Mutational analysis of a minibinder against a histidine kinase

The target was a histidine kinase from Azospirillum doebereinerae.

Target sequence (possibly a single domain): MPQDDIAPASSANAFGIPSAADIRSLTEERKRLKAAEEARERALLDEEEKHRKDLFFSRKLTPEVVDRIMRRVRTAAENGQSELLLGHFPSAWCTDHGRKINVREDGWPDTLQGMAREFYEFWDANLKASGFHIAVEIISFPDGMPGEVGVTLSWSA

Starting binder sequence: SYRPAPWRPNNRVLRDPALLARIRRGVRRYARFLGQDPDGIEILRAAVRRVQDDGRTSYQIRVRYRYPDGSTEPHAVDILPDDRLLDRLERLL

Co-folded model of the target and the binder:
């Protein structure tokens, strides 16, 4: 049984063979380094998500944003599509965590916030009368819970 | 790149014990989230659709379920590409 003392590792015998305890330490170090890397990656993803959320709630639907959306619509139509998923966001960013959208209850537009609310209101005021339809629906259900809300614009008859 | 296929009725998923258990878990979790009693919920019928997203295939199982007070609601669960139940679901399509 190797000792957990002075200069273990490579001094265990005449051939410099490390002890089993020394080898276990390498495995544990690898695990610590991997855990630290994973924690850093998670923190970066969390910061990115916070930034996306800040933009979603603070940005306004400017003419430049509308222009970009409509260019995407034209491109999709030129490719033979009759609809386009404009974007998606966590259902938690709705006031009721997506419940009214999920069950298709009256009043669901009032649960929208941020850019989603702004686009819905823009559609209602400017695109609806021109024949565009909007679909706001839950598009994923991780672990059986409402995940992402998708906003789809369509122009089929 | 999100491309859902049309929903297709498929009650066979409710007769498969593993798929039914997954569905019940999702519906009961959602009921608790809404502040409802998950006990006594009855699953009435199911539909399935395939979803293509960035070249990956997943499925959604949508059910209509009933609370003890008689009201009904829709809800869905995902079966993702790496889900252990994927092959089982595909055999029922």
């Amino acid at each position: 049984m190797p000792q957990d003392d002075i200069a273990p590792a490579s001094s265990a015998n005449a051939f410099g063979i490390p002890s089993a305890a020394d080898i276990r330490s390498l495995t544990e170090e690898r695990k610590r380094l991997k855990a630290a890397e994973e924690a850093r990656e998670r923190a970066l993803l969390d910061e990115e998500e916070k930034h996306r959320k800040d933009l979603f709630f603070s940005r306004k639907l400017t003419p430049e944003v509308v222009d970009r959306i409509m260019r995407r619509v034209r491109t999709a139509a030129e490719n033979g599509q009759s609809e386009l998923l404009l974007g998606h966001f966590p259902s938690a960013w709705c006031t009721d965590h997506g419940r009214k959208i999920n069950v298709r209850e009256d009043g669901w537009p009032d649960t929208l916030q941020g850019m989603a609310r702004e686009f819905y209101e823009f559609w209602d005021a400017n695109l609806k009368a021109s024949g565009f339809h909007i679909a706001v629906e839950i598009i994923s259900f991780p672990d059986g819970m409402p995940g992402e809300v998708g906003v789809t614009l369509s122009w089929s008859a | 790149s999100y491309r859902p296929a049309p929903w297709r009725p498929n009650n066979r998923v409710l007769r498969d014990p593993a798929l039914l258990a997954r569905i019940r878990r999702g519906v009961r979790r959602y009921a608790r989230f809404l502040g409802q009693d998950p006990d006594g919920i009855e699953i009435l019928r199911a539909a399935v659709r395939r979803v293509q997203d960035d070249g990956r295939t997943s499925y959604q199982i949508r059910v209509r379920y009933r609370y003890p007070d008689g009201s009904t609601e829709p809800h869905a669960v995902d079966i993702l590409p790496d889900d252990r139940l994927l092959d089982r679901l595909e055999r029922l399509l």

All structures and changes in binding described here were predicted computationally, and none was observed experimentally.

1. The double mutation F33E/D78E greatly reduced predicted binding relative to the starting design, which served as the initial reference. Binder F33, in helix 2, had rested against target H97 and M145, while binder D78, in strand 4, had lain against target S140 and F141 and hydrogen-bonded to the F141 backbone. The variant could not be placed reliably on the target. Replacing a ring with a charge or lengthening the acidic side chain could each have been responsible.

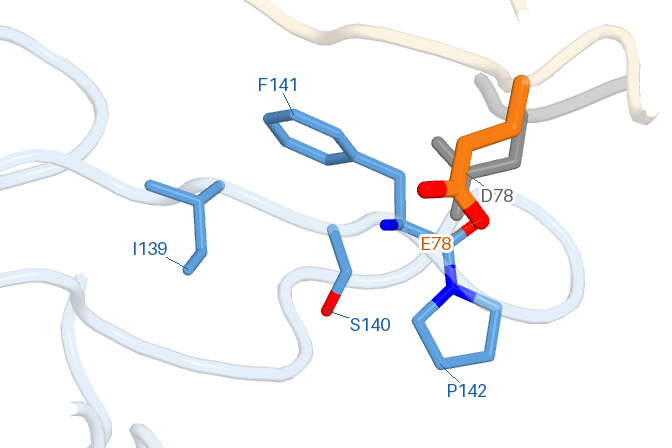
Binder mutation D78E beside target I139, S140, F141 and P142, with the old side chain in gray, the new one in orange and target residues in blue. In every panel, a dashed line is a polar contact in that particular model; a bond that most other predictions lack is treated as absent in the text.

2. With R29A/V77F, predicted binding was reduced. In binder helix 2, R29 had formed a salt bridge with target D143 and contacted target M145; in strand 4, V77 had sat against target G144. No dependable pose emerged. Alanine cannot form the salt bridge, and phenylalanine may have crowded the target loop, but these effects were not separated.

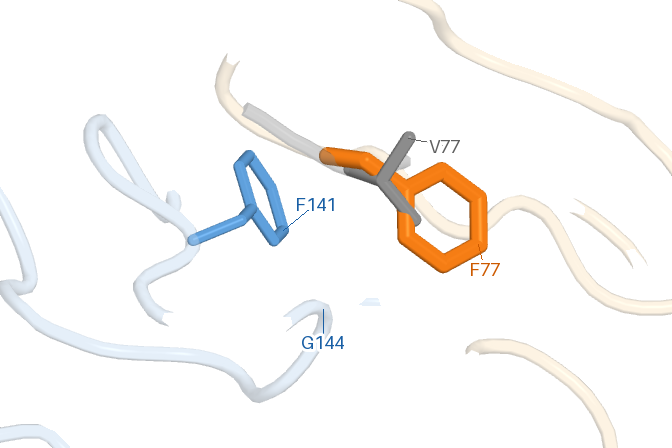
Binder mutation V77F with target F141 and G144.

3. G26N/Y30L, both in helix 2, reduced predicted binding. Binder G26 had only grazed target G144, whereas binder Y30 had hydrogen-bonded to target N102 and leaned on target P146. The variant's placement was uncertain. Leucine lacks the ring and hydroxyl of tyrosine, although the side chain added at binder position 26 may also have interfered.

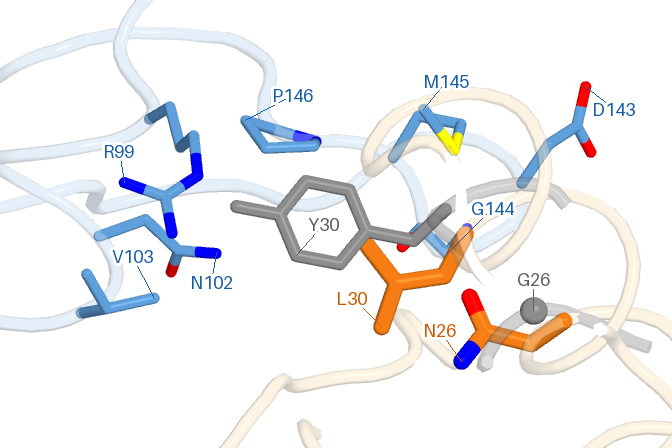
Binder mutations Y30L and G26N with target R99, N102, V103 and D143 to P146.

4. D78K alone sharply reduced predicted binding, and the complex could not be modelled with confidence. The short binder aspartate had fitted against target S140 and F141, probably accepting its hydrogen bond from the F141 backbone amide. Lysine is longer, oppositely charged and unable to accept that bond, which offered a plausible explanation.

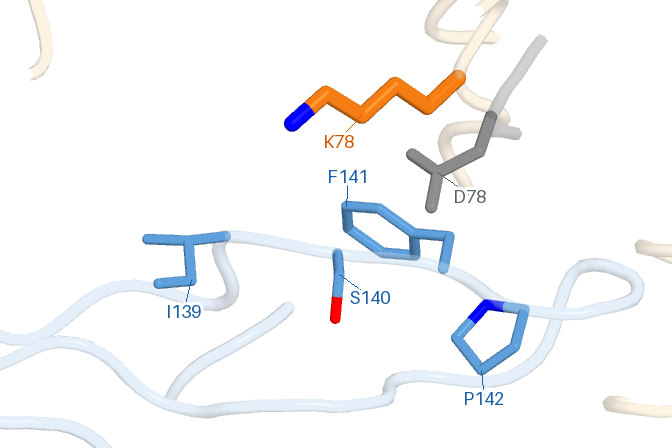
Binder mutation D78K with target I139 to P142.

5. H75N, in strand 4, improved predicted binding. The binder histidine had hydrogen-bonded to target N102 and the G144 backbone while touching target F141, G144 and P146. In this model, asparagine kept only the bond to the G144 backbone. A smaller polar group may have fitted the loop more comfortably, although the contacts alone did not explain the gain. This variant became the reference.

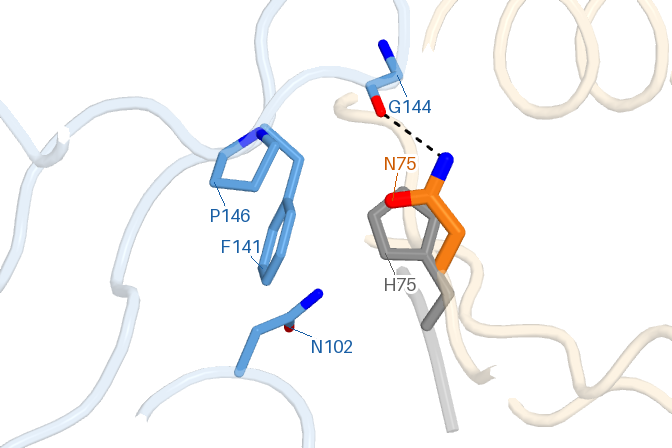
Binder mutation H75N with target N102, F141, G144 and P146.

6. Adding Q60H/P74G improved predicted binding by a large margin. In binder strand 3, H60 preserved the glutamine's hydrogen bond to the target I139 backbone and its contact with target F141, and also packed against I139. In strand 4, binder P74 had touched target V103, whereas G74 formed a backbone hydrogen bond to target N102, perhaps helped by the flexibility and free amide that proline lacks. Elsewhere, binder R49 gained a salt bridge with target E137. Lost were the salt bridge from binder R29 to target D143, the hydrogen bond from binder Y30 to target N102 and the packing of binder V77 against target G144. Neither mutation could be credited separately, and both were carried forward with H75N.

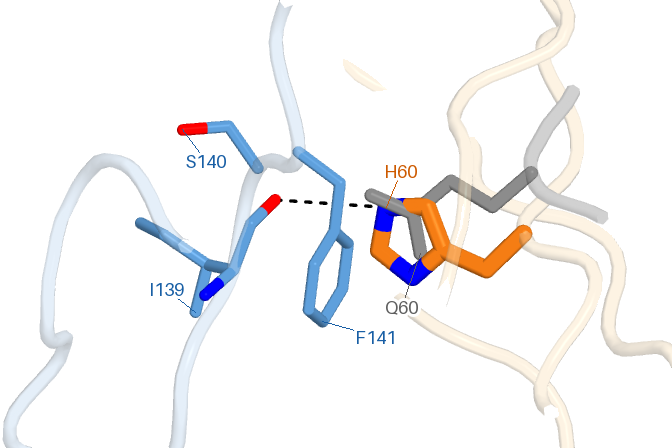
Binder mutation Q60H with target I139, S140 and F141.

7. For R3H/Y30D, predicted binding was greatly reduced against the new reference, and no reliable pose was found. Binder R3, in strand 1, had made only marginal contact with target Q81, while binder Y30 had covered target M145 and P146. A short, charged side chain would suit that nonpolar surface poorly, making Y30D the likelier cause, though it was not tested alone.

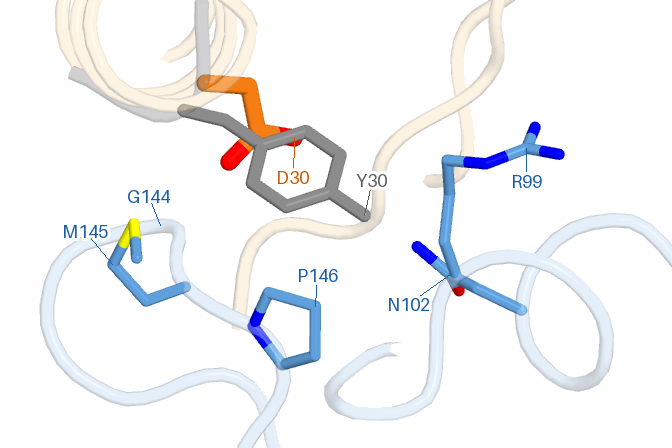
Binder mutation Y30D, with the variant superimposed on the earlier design's pose, beside target R99, N102 and G144 to P146.

8. The strand 2 mutation R49Y strongly reduced predicted binding. The binder arginine had paired with target E137, whereas tyrosine made no persistent contact with the target. New hydrogen bonds from binder R62 to target N102, including its backbone, did not compensate. The charge pairing at target E137 therefore appeared important.

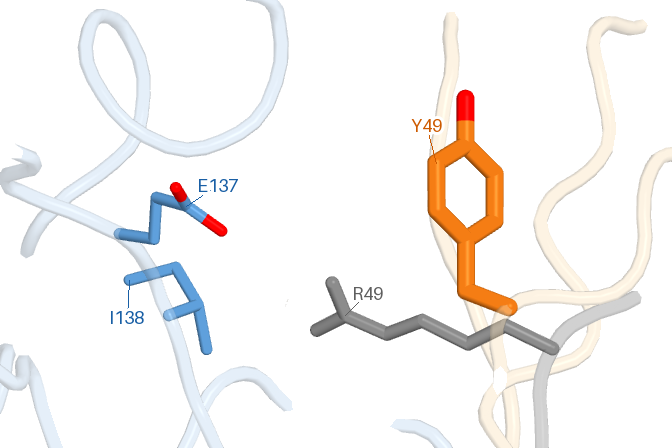
Binder mutation R49Y with target E137 and I138.

9. When E73W/A76R was introduced into strand 4, predicted binding was severely reduced. Binder E73 had lain along target R99 and formed a salt bridge with it, and binder A76 had nestled against target F141. The variant had no well-defined placement. Tryptophan removed a complementary charge, and arginine may have been too large for the space beside target F141; either could have contributed.

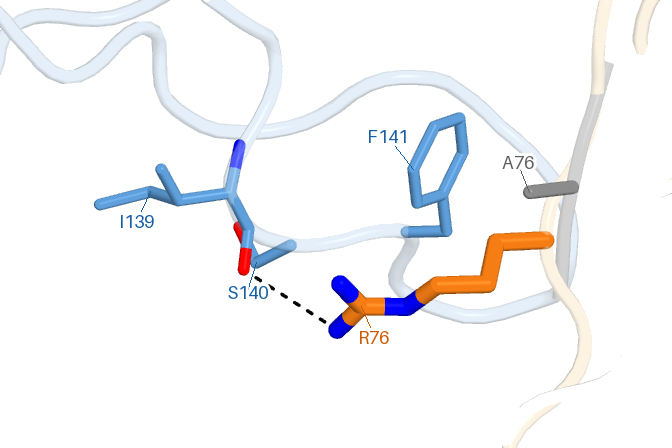
Binder mutation A76R with target I139, S140 and F141.

10. The pair Y30F/V77L gave reduced predicted binding. Binder F30 still covered target M145 and P146, and binder L77, like the valine before it, merely brushed target F141 and G144. Binder R29 even regained its salt bridge with target D143. The contacts thus did not explain the result, and the missing hydroxyl could not be distinguished from the larger leucine as its cause.

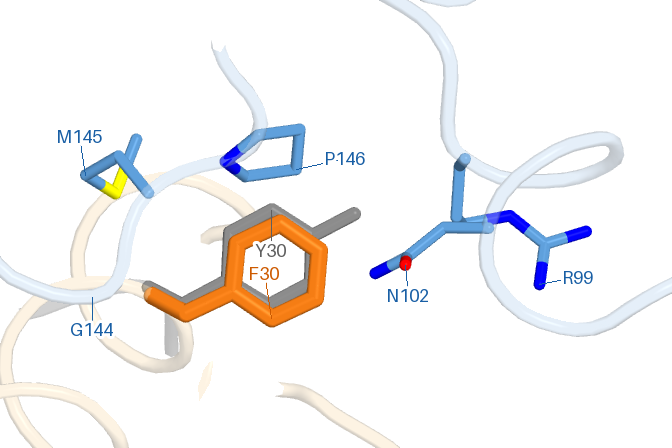
Binder mutation Y30F with target R99, N102 and G144 to P146.

11. With Q52E/R84P, predicted binding was improved. Neither binder position 52, in strand 2, nor position 84, in a loop, contacted the target consistently before or after mutation. An indirect effect was possible, such as a stiffer loop or a lower net positive charge on the binder, but the contacts offered no explanation. Both mutations joined the reference.

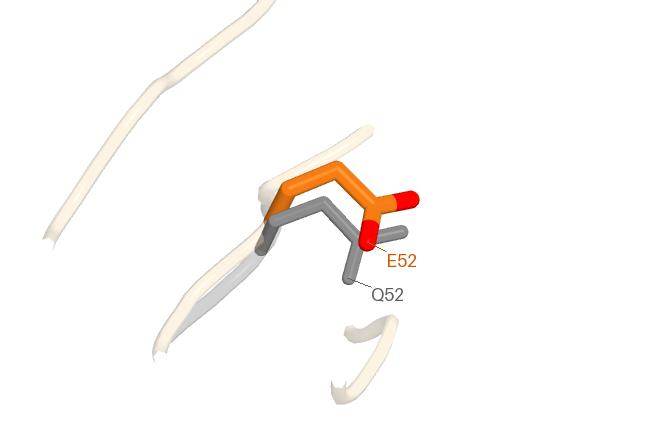
Binder mutation Q52E, with no target residue near enough to be drawn.

12. N75L greatly reduced predicted binding. In the current reference, binder N75 hydrogen-bonded to both target N102 and the target G144 backbone. Leucine is similar in size but its side chain can form neither bond, and the variant could not be positioned with confidence. Together with H75N, this suggested that the position depended on hydrogen bonding.

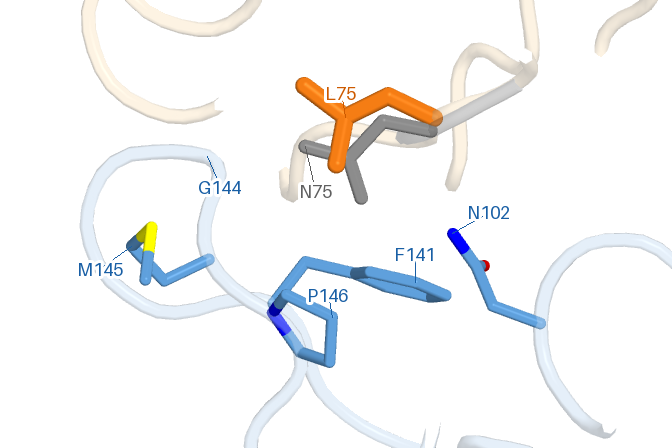
Binder mutation N75L with target N102, F141 and G144 to P146.

13. For Y30V alone, predicted binding was much reduced. The binder valine retained contact with target M145 but no longer reached target P146. A ring long enough to span both residues seemed to matter, consistent with the leucine and aspartate variants, although Y30F/V77L had shown that keeping a ring was no guarantee. Valine's low helix propensity may also have contributed.

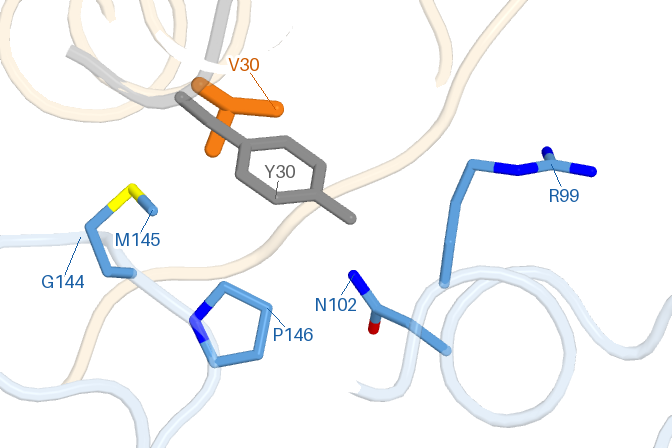
Binder mutation Y30V with target R99, N102 and G144 to P146.

14. Y2F, in strand 1, left predicted binding essentially unchanged. Either ring rested against target I139, suggesting that the hydroxyl was dispensable. Binder R49 gained a hydrogen bond to the target I138 backbone without evident benefit, and the reference retained Y2.

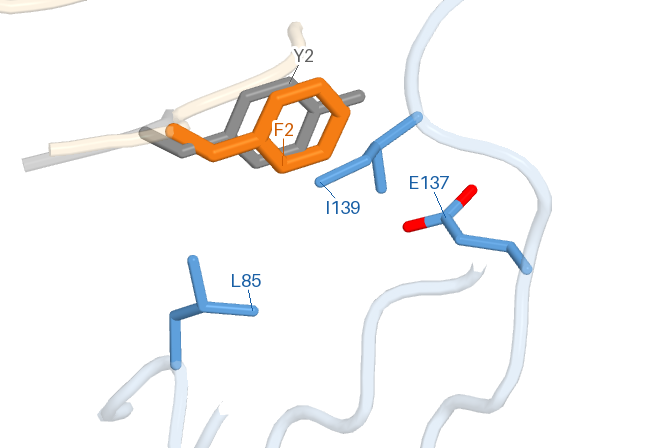
Binder mutation Y2F with target L85, E137 and I139.

15. The Y2D/G26S variant had reduced predicted binding. Binder D2 lost the contact that tyrosine had made with target I139, and binder H60 lost its hydrogen bond to the I139 backbone. Meanwhile, binder S26 touched target G144 and hydrogen-bonded to its backbone, and binder R3 gained contact with target E83. The losses around target I139 probably outweighed these gains, although neither mutation was isolated.

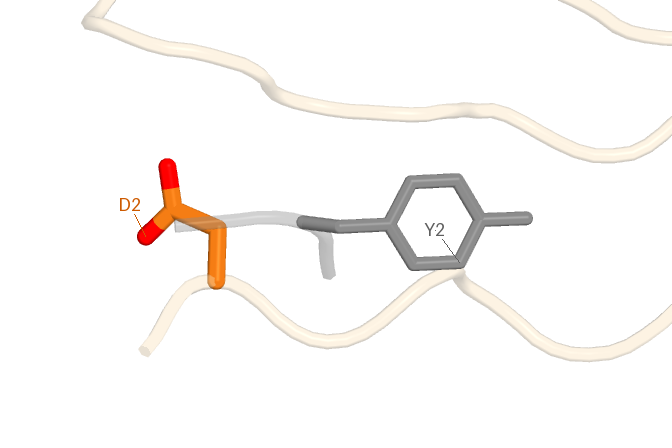
Binder mutation Y2D, with the old binder superimposed on the new pose and no target residue near enough to be drawn.

The best design overall was variant 11, carrying Q52E/Q60H/P74G/H75N/R84P. Its predicted binding was greatly improved over the starting design, and its interface was modelled with confidence.

Final binder sequence: SYRPAPWRPNNRVLRDPALLARIRRGVRRYARFLGQDPDGIEILRAAVRRVEDDGRTSYHIRVRYRYPDGSTEGNAVDILPDDPLLDRLERLL

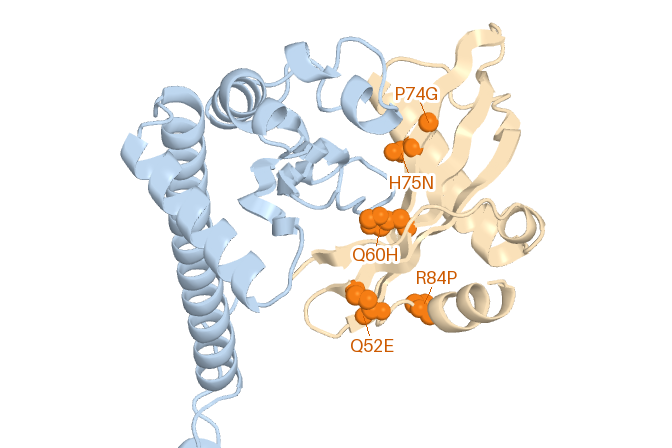
The whole final complex, with the target in pale blue, the binder in pale orange and side chains that differ from the start shown as orange spheres.

Taken together, the predictions favored a binder that followed the target loop from I139 to P146, offering polar groups to its backbone and nonpolar surface to its side chains. Binder H60, D78 and N75 hydrogen-bonded to the backbone of target I139, F141 and G144, respectively. Single mutations supported a short acid at position 78 and a compact polar residue at position 75, while the evidence for H60 was shared with G74, whose backbone engaged target N102. Nonpolar contact came from an aromatic ring at binder position 2 against target I139, binder Y30 across target M145 and P146, binder F33 against target H97 and M145, and the small binder A76 against target F141. Complementary charges flanked these contacts, with binder R49 opposite target E137 and binder E73 opposite target R99.

The predictions argued most directly against lysine at binder position 78, leucine at 75, valine at 30 and replacement of the R49 charge with tyrosine. Acids at binder positions 2, 30 and 33 and bulkier residues at 73, 76 and 77 also appeared unfavorable, but that evidence came only from paired mutations.